Mutating a minibinder against an SRPBCC family protein

The target is an SRPBCC family protein from Bacillaceae.

Target sequence: MKKWKKEILINAPIEYVWQFFYGNLHKKKMIFPKVIDENIIKQTDQVVGSVITQTYQNGSLNEQYELTIKKYKDEQNYKSYQESFILNDRFRMTIEYELENQNEITTKFIYTSINKPKNILLSIFQLFGNSDVVDRFMSRTKETIETAYKNEEA

Starting binder sequence: MSEEIFELLFGGLSESEQEEIRELIEEVAKEDELDFVALWMLIQKPTTLEEAKEEIKKAVSTYRYWMNGP

Predicted starting complex, target first:
Amino acid sequence: MKKWKKEILINAPIEYVWQFFYGNLHKKKMIFPKVIDENIIKQTDQVVGSVITQTYQNGSLNEQYELTIKKYKDEQNYKSYQESFILNDRFRMTIEYELENQNEITTKFIYTSINKPKNILLSIFQLFGNSDVVDRFMSRTKETIETAYKNEEA
Amino acid sequence: MSEEIFELLFGGLSESEQEEIRELIEEVAKEDELDFVALWMLIQKPTTLEEAKEEIKKAVSTYRYWMNGP
Repeated sequence: MKKWKKEILINAPIEYVWQFFYGNLHKKKMIFPKVIDENIIKQTDQVVGSVITQTYQNGSLNEQYELTIKKYKDEQNYKSYQESFILNDRFRMTIEYELENQNEITTKFIYTSINKPKNILLSIFQLFGNSDVVDRFMSRTKETIETAYKNEEA
Repeated sequence: MSEEIFELLFGGLSESEQEEIRELIEEVAKEDELDFVALWMLIQKPTTLEEAKEEIKKAVSTYRYWMNGP
């Protein structure tokens, strides 16, 4: 099992940043450009336990993933969204996005990834991964949201 | 290294089937710089040509997600 937890400051208000993670597919595609479509399969009153499918374009491959929402919170100063899915029968992926209000114009974004391999060989494969992939994702997310926010303010 | 592992994974298939597998690997992998050692760890030994093709596609997809991010 491999766990990554990283955080970064995004110079935009928490309610604006949240739009990129929940409730707005257009903005979600700006930070997850490989996601080309998303559909609700099951919707619960509490959001937790809801199931969505994402259509994912990964180079020449077109794939569909079924995501279950495991955690959801939308509060004035704290927001969270956790999803879980099976990656190609190899890993159970659990991804959590957390936002903490810092002030009126700054949000702390916390990214957590927990990857559970299906077998021992895949556990060994996980040792070849590095945190640079997560760092690049976090930096691109910050840049994308901040650029979008500045353009909307102008 | 790839030849020993290739034989381990696909050696039970015919030589013409193995040729198809090599062509598929080249085709699906040409978009990225793949680490073939890491890629081979993602492949489960198939028993048929169709299983082999599916395993390769899943392995490349998993590799891309893992190495290139969401």

All structures and binding outcomes here are computational estimates, and none has been measured.

1. Q: Binder Trp66, in helix 4, rests against target Phe91, Met93, Asn115, Phe125 and Gln126. In helix 3, Leu39 has no steady contact and Gln44 grazes target Arg90. Should Leu39Ile + Gln44Asn + Trp66Phe go into affinity maturation? A: Yes; it is predicted to boost binding, and the variant becomes the template, the design on which further mutations are made. Phe66 trades target Gln126 for Leu87, while the other two positions stay peripheral. A smaller ring may suit this largely hydrophobic patch, though no mutation can be credited alone.

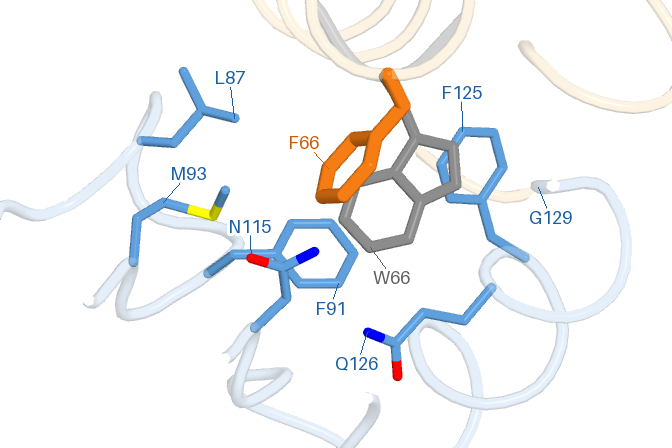
Trp66Phe, with the old side chain gray, the new one orange, and target residues including Leu87, Phe91, Met93 and Phe125 blue. In every panel, a dashed line is a polar contact in that particular model; only those that persist from model to model count as bonds in the text.

2. Q: Binder Leu42 touches target Phe125 and makes a backbone hydrogen bond to Arg90, while binder Tyr65 lies against target Tyr56, Phe85, Leu87 and Met93. Does Leu42Phe + Tyr65Phe bind more tightly than the template? A: No, far less tightly in the prediction. The variant cannot be placed reliably, so contacts cannot tell us whether the added bulk or the missing hydroxyl is responsible.

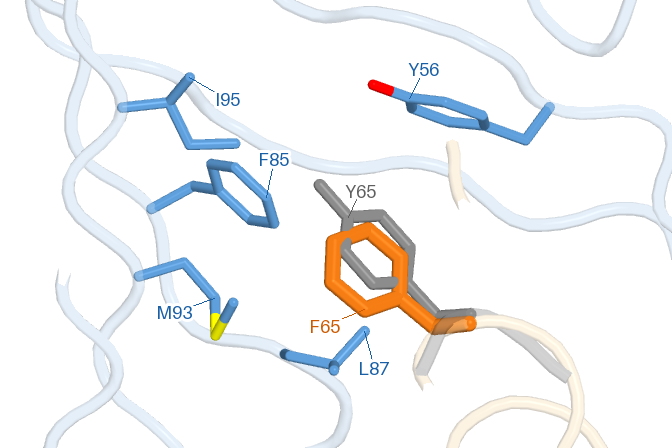
Binder Tyr65Phe with target Tyr56, Phe85, Leu87 and Met93.

3. Q: Binder Glu7 in helix 1 and Asp35 in helix 3 make no lasting contact, and Asn68 in helix 4 only brushes target Lys34 and Val133. Is Glu7Lys + Asp35Ile + Asn68Leu worse at binding than the template? A: Yes, it is predicted to be much worse. No dependable binding arrangement emerges, and the sparse original contacts do not explain the loss.

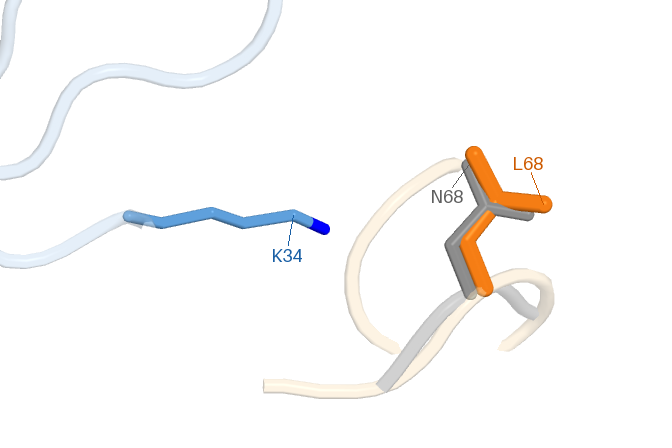
Asn68Leu with target Lys34.

4. Q: Binder Leu42 meets target Arg90 and Phe125, and binder Tyr65 sits in the patch around target Phe85. Does Leu42Phe + Tyr65Ile reduce affinity? A: Yes, predicted affinity falls sharply. The binder's placement is again uncertain. Leu42Phe is shared with step 2, but both variants also replace the tyrosine, so either position could be the cause.

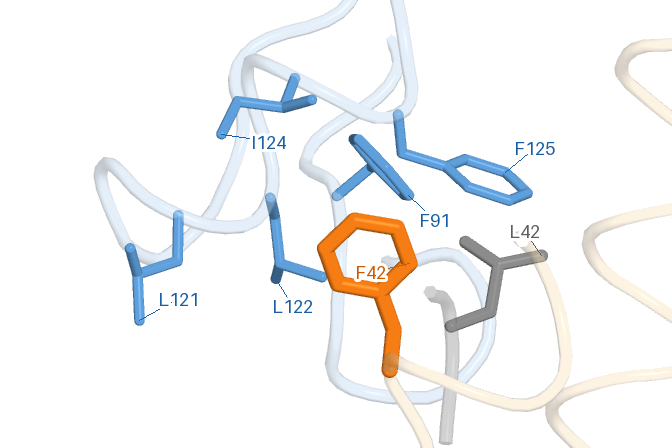
Leu42Phe with target Phe91, Leu121, Ile124 and Phe125.

5. Q: Binder Thr62 hydrogen-bonds to target Asn88 and touches Phe91. One turn along, binder Tyr65 covers the target's Phe85 patch. Should Thr62Asn + Tyr65Met be carried forward? A: No; it is expected to undermine binding severely. There is no trustworthy model of the complex, but losing both a branched side chain and a rigid ring may loosen the fit of helix 4.

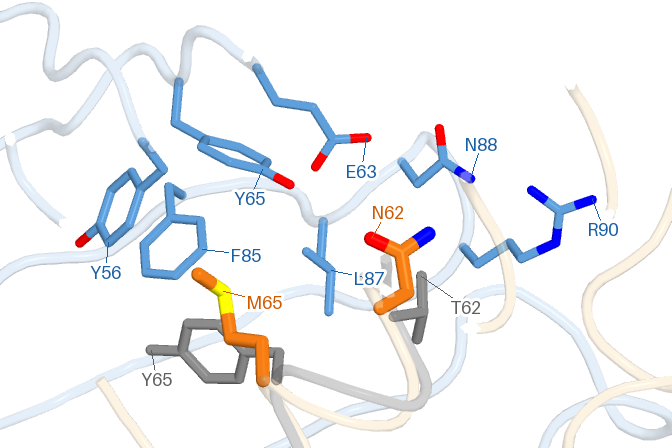
Binder Tyr65Met and Thr62Asn with target Tyr56, Phe85, Leu87 and Asn88.

6. Q: In binder helix 3, Ala38 and Met41 both touch target Phe125 and Phe128, and the methionine also reaches target Ile124. Does Ala38Met + Met41Ile bind more tightly than the template? A: No, modelled binding is weaker. Met38 gains no new partner, and Ile41 keeps only Phe125. The shorter, branched isoleucine may lack the reach to span this hydrophobic surface.

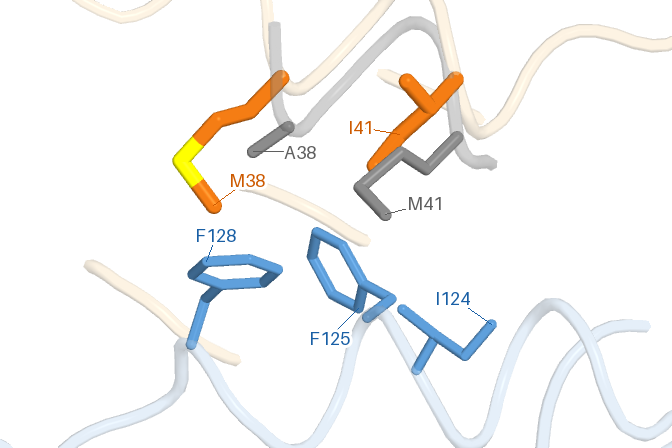
Met41Ile and Ala38Met with target Ile124, Phe125 and Phe128.

7. Q: In binder helix 4, Glu55 forms a salt bridge with target Arg90, and Ser61 hydrogen-bonds to target Glu63 and Asn88. Is Glu55Gln + Ser61Thr worse at binding than the template? A: Yes, it is computed to be worse. Its contacts cannot be assigned with confidence. Glutamine removes the charge needed for the bridge, and threonine's extra methyl could crowd a polar site.

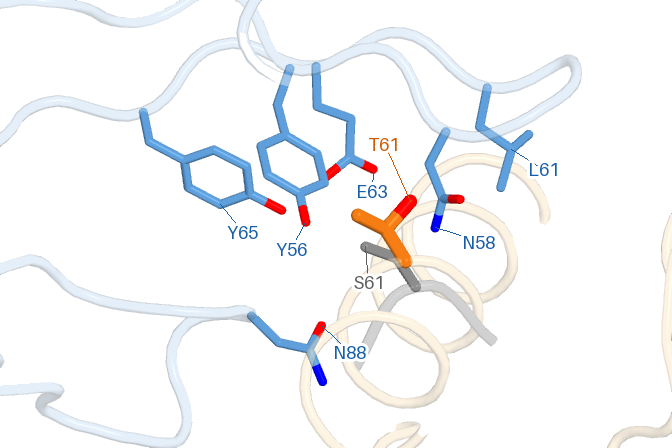
Ser61Thr with target Asn58, Glu63, Tyr65 and Asn88.

8. Q: Binder Tyr65 occupies the target's Phe85 patch, and binder Asn68 skims target Lys34 and Val133. The binder's terminal Pro70 touches target Phe32 and Phe137 and makes a backbone hydrogen bond to Arg140. Does Tyr65Phe + Asn68Leu + Pro70Leu reduce affinity? A: Yes, predicted affinity decreases. Phe65 loses target Tyr56 and Phe85, Leu68 stays marginal, and Leu70 loses the Arg140 bond. The hydroxyl may help seat the tyrosine ring, and proline may help orient the tail.

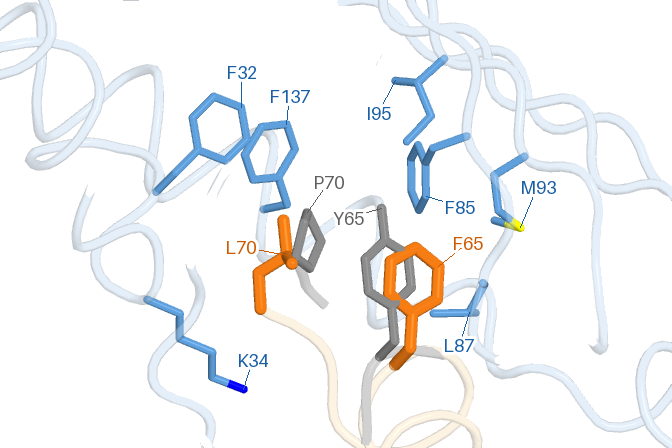
Binder Tyr65Phe and Pro70Leu with target Phe32, Leu87, Met93 and Phe137.

9. Q: Binder Lys58 pairs with target Asp89 and lies against Asn88 and the like-charged Arg90. Binder Thr62 meets target Asn88 and Phe91, and the backbone of binder Gly69 hydrogen-bonds to target Lys34. Should Lys58Asn + Thr62Met + Gly69Phe go into affinity maturation? A: No; it is predicted to weaken binding greatly. No reliable bound structure results. Removing a salt bridge and a hydroxyl while adding bulk to the tail is a plausible cause.

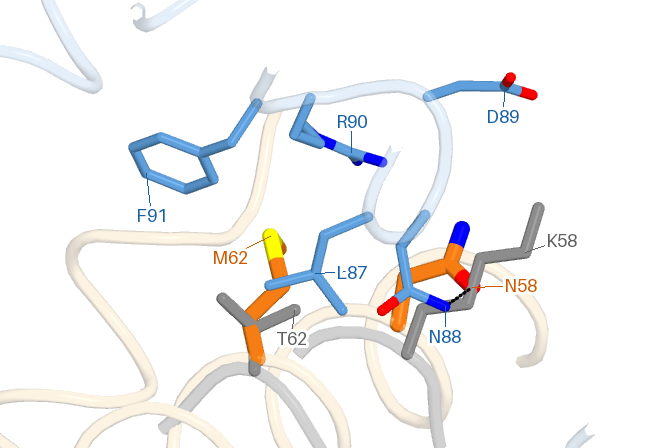
Thr62Met and Lys58Asn with target Asn88, Asp89, Arg90 and Phe91.

10. Q: Binder Glu31, in helix 3, touches target Gly59 and hydrogen-bonds to the backbone of Ser60. Binder Lys57, in helix 4, leans on target Leu61. Does Glu31Asn + Lys57Ile bind more tightly than the template? A: Yes, far more tightly by prediction, and it becomes the new template. Asn31 has no steady contact, while Ile57 keeps Leu61. Binder Phe36 now meets target Phe125 and Phe128, and binder Ile39 meets Phe125, as binder Ala38 and Met41 lose contacts there. Releasing the Glu31 tether may let helix 3 settle differently, and isoleucine may be a better partner for leucine, but the two effects are not separated.

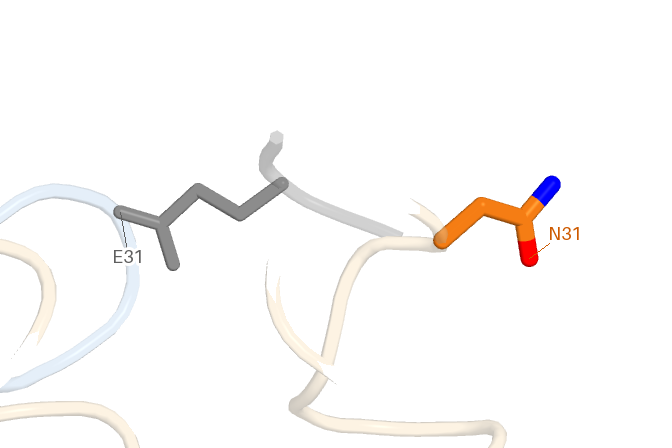
Glu31Asn, with the old binder laid onto the new pose and no target residue near enough to draw.

11. Q: Binder Glu55 bridges to target Arg90, binder Arg64 hydrogen-bonds to target Asn58 and Ser60, and binder Gly69 bonds to target Lys34. Is Glu55Trp + Arg64Leu + Gly69Tyr worse at binding than the new template? A: Yes, far worse in the calculation. Trp55 lies on Arg90, Leu64 meets target Asn58 and Leu61, and Tyr69 reaches target Tyr56 and Ile95. The added packing apparently cannot repay the lost salt bridge and the bonds to Ser60 and Lys34.

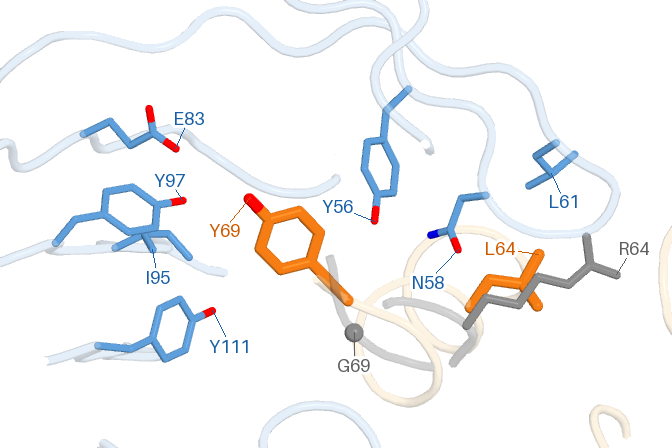
Gly69Tyr and Arg64Leu with target Tyr56, Asn58, Leu61 and Ile95.

12. Q: Binder Ile43, in helix 3, contacts target Leu121 and Phe125, while binder Glu55 and Ile57 meet target Arg90 and Leu61, respectively. Does Ile43Phe + Glu55Asp + Ile57Trp reduce affinity? A: Yes, computed affinity drops steeply. Phe43 adds target Leu122 and Ile124 and Trp57 keeps Leu61, but Asp55 and binder Asn44 both let go of Arg90. Aspartate may be too short for the bridge, or the larger rings may shift the binder.

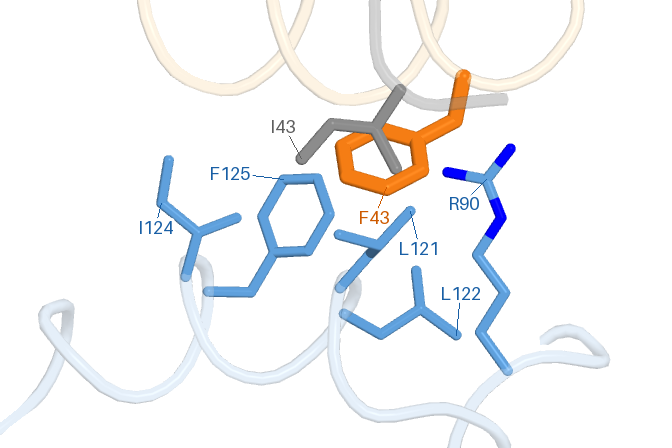
Ile43Phe with target Leu121, Leu122, Ile124 and Phe125.

13. Q: Binder Trp40, in helix 3, sits against target Arg90, Phe91 and Phe125, and binder Pro70 against target Phe32 and Phe137. Should Trp40Met + Pro70Glu be kept? A: No; a large loss of binding is predicted. The bound geometry is uncertain, but methionine may not cover what a broad ring does, and glutamate is probably a poor neighbor for phenylalanines.

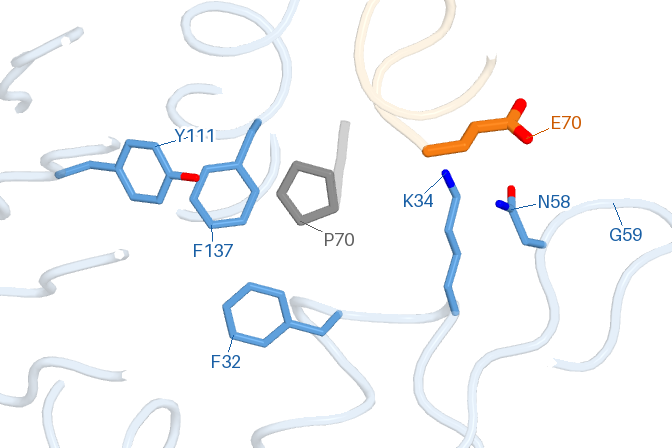
Pro70Glu, with the variant laid onto the template's pose, and target Phe32, Lys34 and Phe137.

14. Q: Binder Ile39 touches target Phe125, binder Trp40 spans target Arg90, Phe91 and Phe125, and binder Asn68 grazes target Lys34 and Val133. Does Ile39Thr + Trp40Asp + Asn68Met bind more tightly than the template? A: No, it is expected to bind much less tightly. Thr39 and Asp40 still touch Phe125, and Met68 remains peripheral. Asp40 gains a salt bridge to Arg90 but loses Phe91, and binder Asn44 loses its hydrogen bond to Arg90. A new charge pair seems a poor exchange for hydrophobic coverage here.

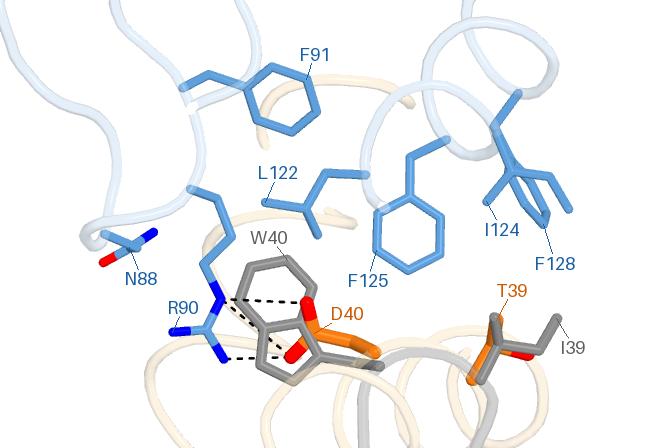
Trp40Asp and Ile39Thr with target Arg90, Phe91 and Phe125.

15. Q: Binder Ile43 rests on target Leu121 and Phe125, and binder Val60, in helix 4, on target Leu61. Is Ile43Ala + Val60Leu worse at binding than the template? A: Yes, the prediction is worse. Ala43 no longer reaches Leu121, and Leu60, although larger than valine, only brushes Leu61. Shape appears to matter as well as size.

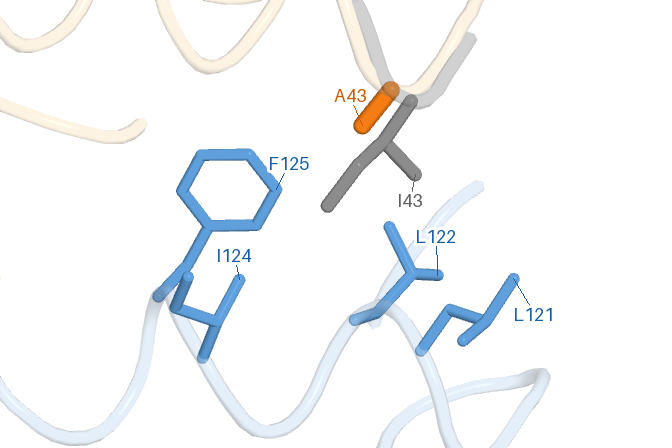
Ile43Ala with target Leu121, Leu122, Ile124 and Phe125.

16. Q: Binder Trp40 engages target Arg90, Phe91 and Phe125, and binder Met67, late in helix 4, touches target Phe128. Does Trp40Tyr + Met67Ile reduce affinity? A: Yes, modelled affinity decreases greatly. Tyr40 holds no steady contact, and Ile67 exchanges Phe128 for a backbone hydrogen bond to target Arg136. Binder Phe36 and Ile39 lose contacts while Ala38 and Met41 regain some, suggesting that helix 3 slips back toward its earlier arrangement.

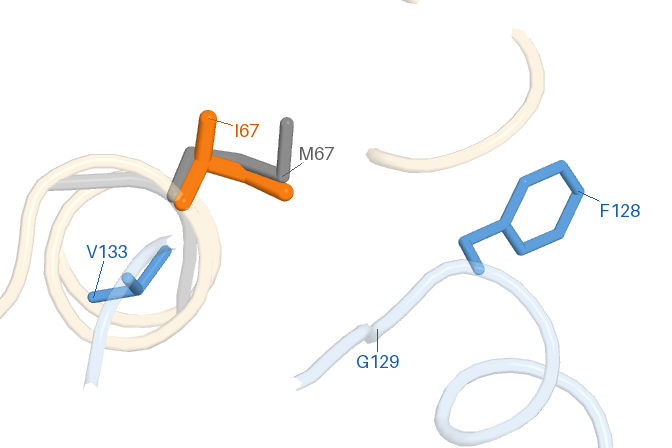
Met67Ile with target Phe128, Gly129 and Val133.

17. Q: Binder Ile39 meets target Phe125, binder Thr62 meets target Asn88 and Phe91, and binder Pro70 meets target Phe32, Phe137 and Arg140. Should Ile39Leu + Thr62Asn + Pro70Tyr go into affinity maturation? A: No; it is predicted to undermine binding. Leu39 adds target Ile124 and Phe128, and Asn62 keeps the Asn88 hydrogen bond and adds target Leu87. Tyr70 picks up target Tyr56 but leaves Phe137 and Arg140, a loss that may outweigh those gains.

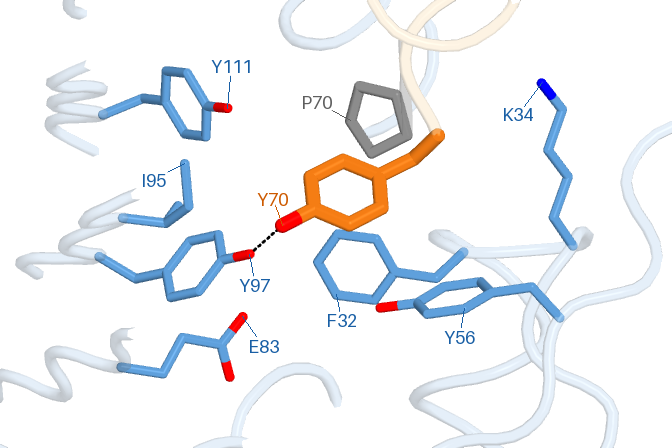
Pro70Tyr with target Phe32, Lys34 and Tyr56.

18. Q: Binder Lys58 and Thr62 both hydrogen-bond to target Asn88, the lysine also pairs with target Asp89, and binder Pro70 lies on target Phe32 and Phe137. Does Lys58Tyr + Thr62Trp + Pro70Trp bind more tightly than the template? A: No, predicted binding is far weaker. No convincing complex emerges. Large rings probably disrupt the close polar fit around Asn88, and the altered tail may add to the cost.

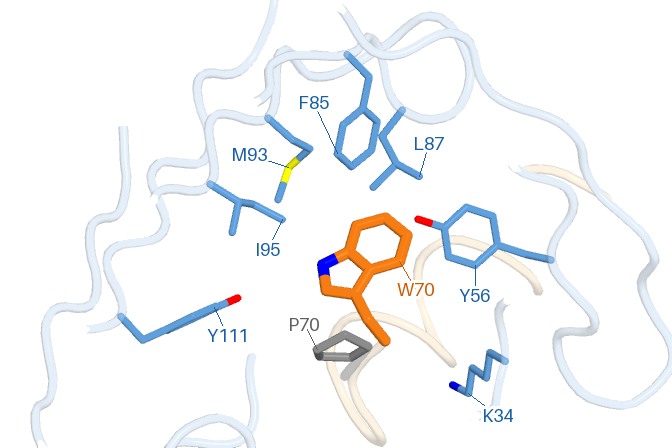
Pro70Trp with target Lys34, Tyr56, Phe85 and Tyr111.

19. Q: Binder Ile43 touches target Leu121 and Phe125, and binder Ser61 hydrogen-bonds to target Glu63, Tyr65 and Asn88. The binder's own Tyr65 contacts target Phe85, Leu87 and Met93. Is Ile43Val + Ser61Tyr + Tyr65Leu worse at binding than the template? A: Yes, it is computed to be much worse. Val43 keeps its partners, but Tyr61 replaces hydrogen bonds with packing, and Leu65 retains only Leu87. Binder Arg64 also loses its hydrogen bonds, so a weakened polar network and thinner hydrophobic contact probably both contribute.

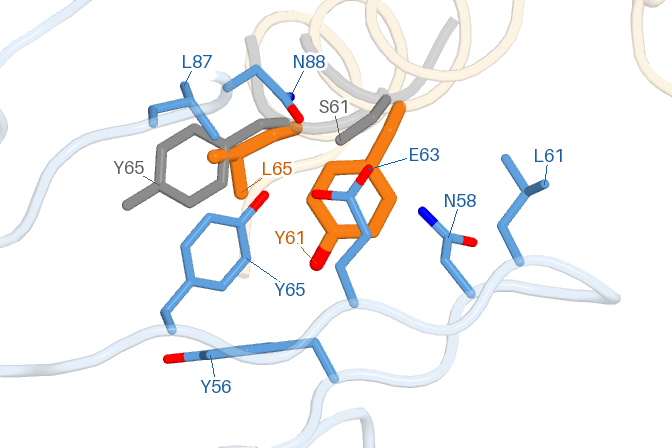
Binder Ser61Tyr and Tyr65Leu with target Glu63, Tyr65, Leu87 and Asn88.

The best design overall is the template from step 10, which carries Glu31Asn + Leu39Ile + Gln44Asn + Lys57Ile + Trp66Phe and is predicted to bind far better than the starting design.

Final sequence: MSEEIFELLFGGLSESEQEEIRELIEEVAKNDELDFVAIWMLINKPTTLEEAKEEIIKAVSTYRYFMNGP

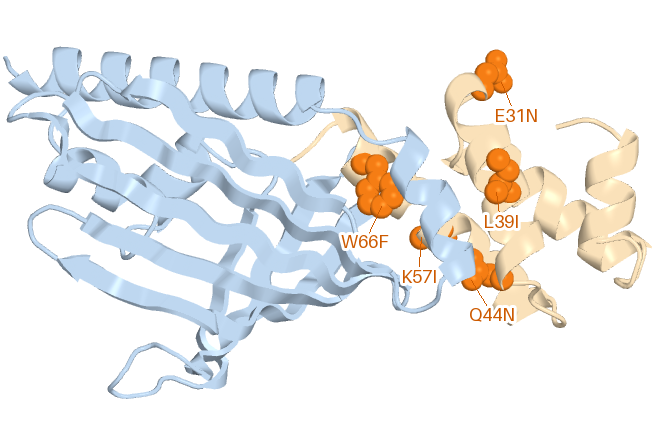
The final complex, with the target pale blue, the binder pale orange, and side chains that differ from the start as orange spheres.

The predictions favor a binder that covers the target's hydrophobic surface around Phe91, Leu121, Phe125 and Phe128. Binder helix 3 does this with aromatic Phe36 and Trp40 and branched Ile39 and Ile43, helped by Met67 from helix 4. The rings of binder Tyr65 and Phe66 extend the coverage to the patch around target Leu87, while compact, nonpolar Ile57 and Val60 meet target Leu61.

They also favor polar groups of suitable length: binder Asn44 and Glu55 for target Arg90, binder Lys58 for target Asp89, the small hydroxyl side chains of binder Ser61 and Thr62 for target Asn88, and binder Arg64 for target Asn58 and Ser60. The binder's Gly69 and Pro70 tail adds backbone bonds to target Lys34 and Arg140 and rests on Phe32 and Phe137.

Every step combines mutations, so preferences at single positions remain inferences. With that caution, the predictions argue against replacing binder Trp40, Tyr65 or Pro70, shortening or neutralizing Glu55, or putting bulky side chains at binder positions 61, 62 and 69. Extra packing that comes at the expense of salt bridges and hydrogen bonds is repeatedly disfavored around helix 4.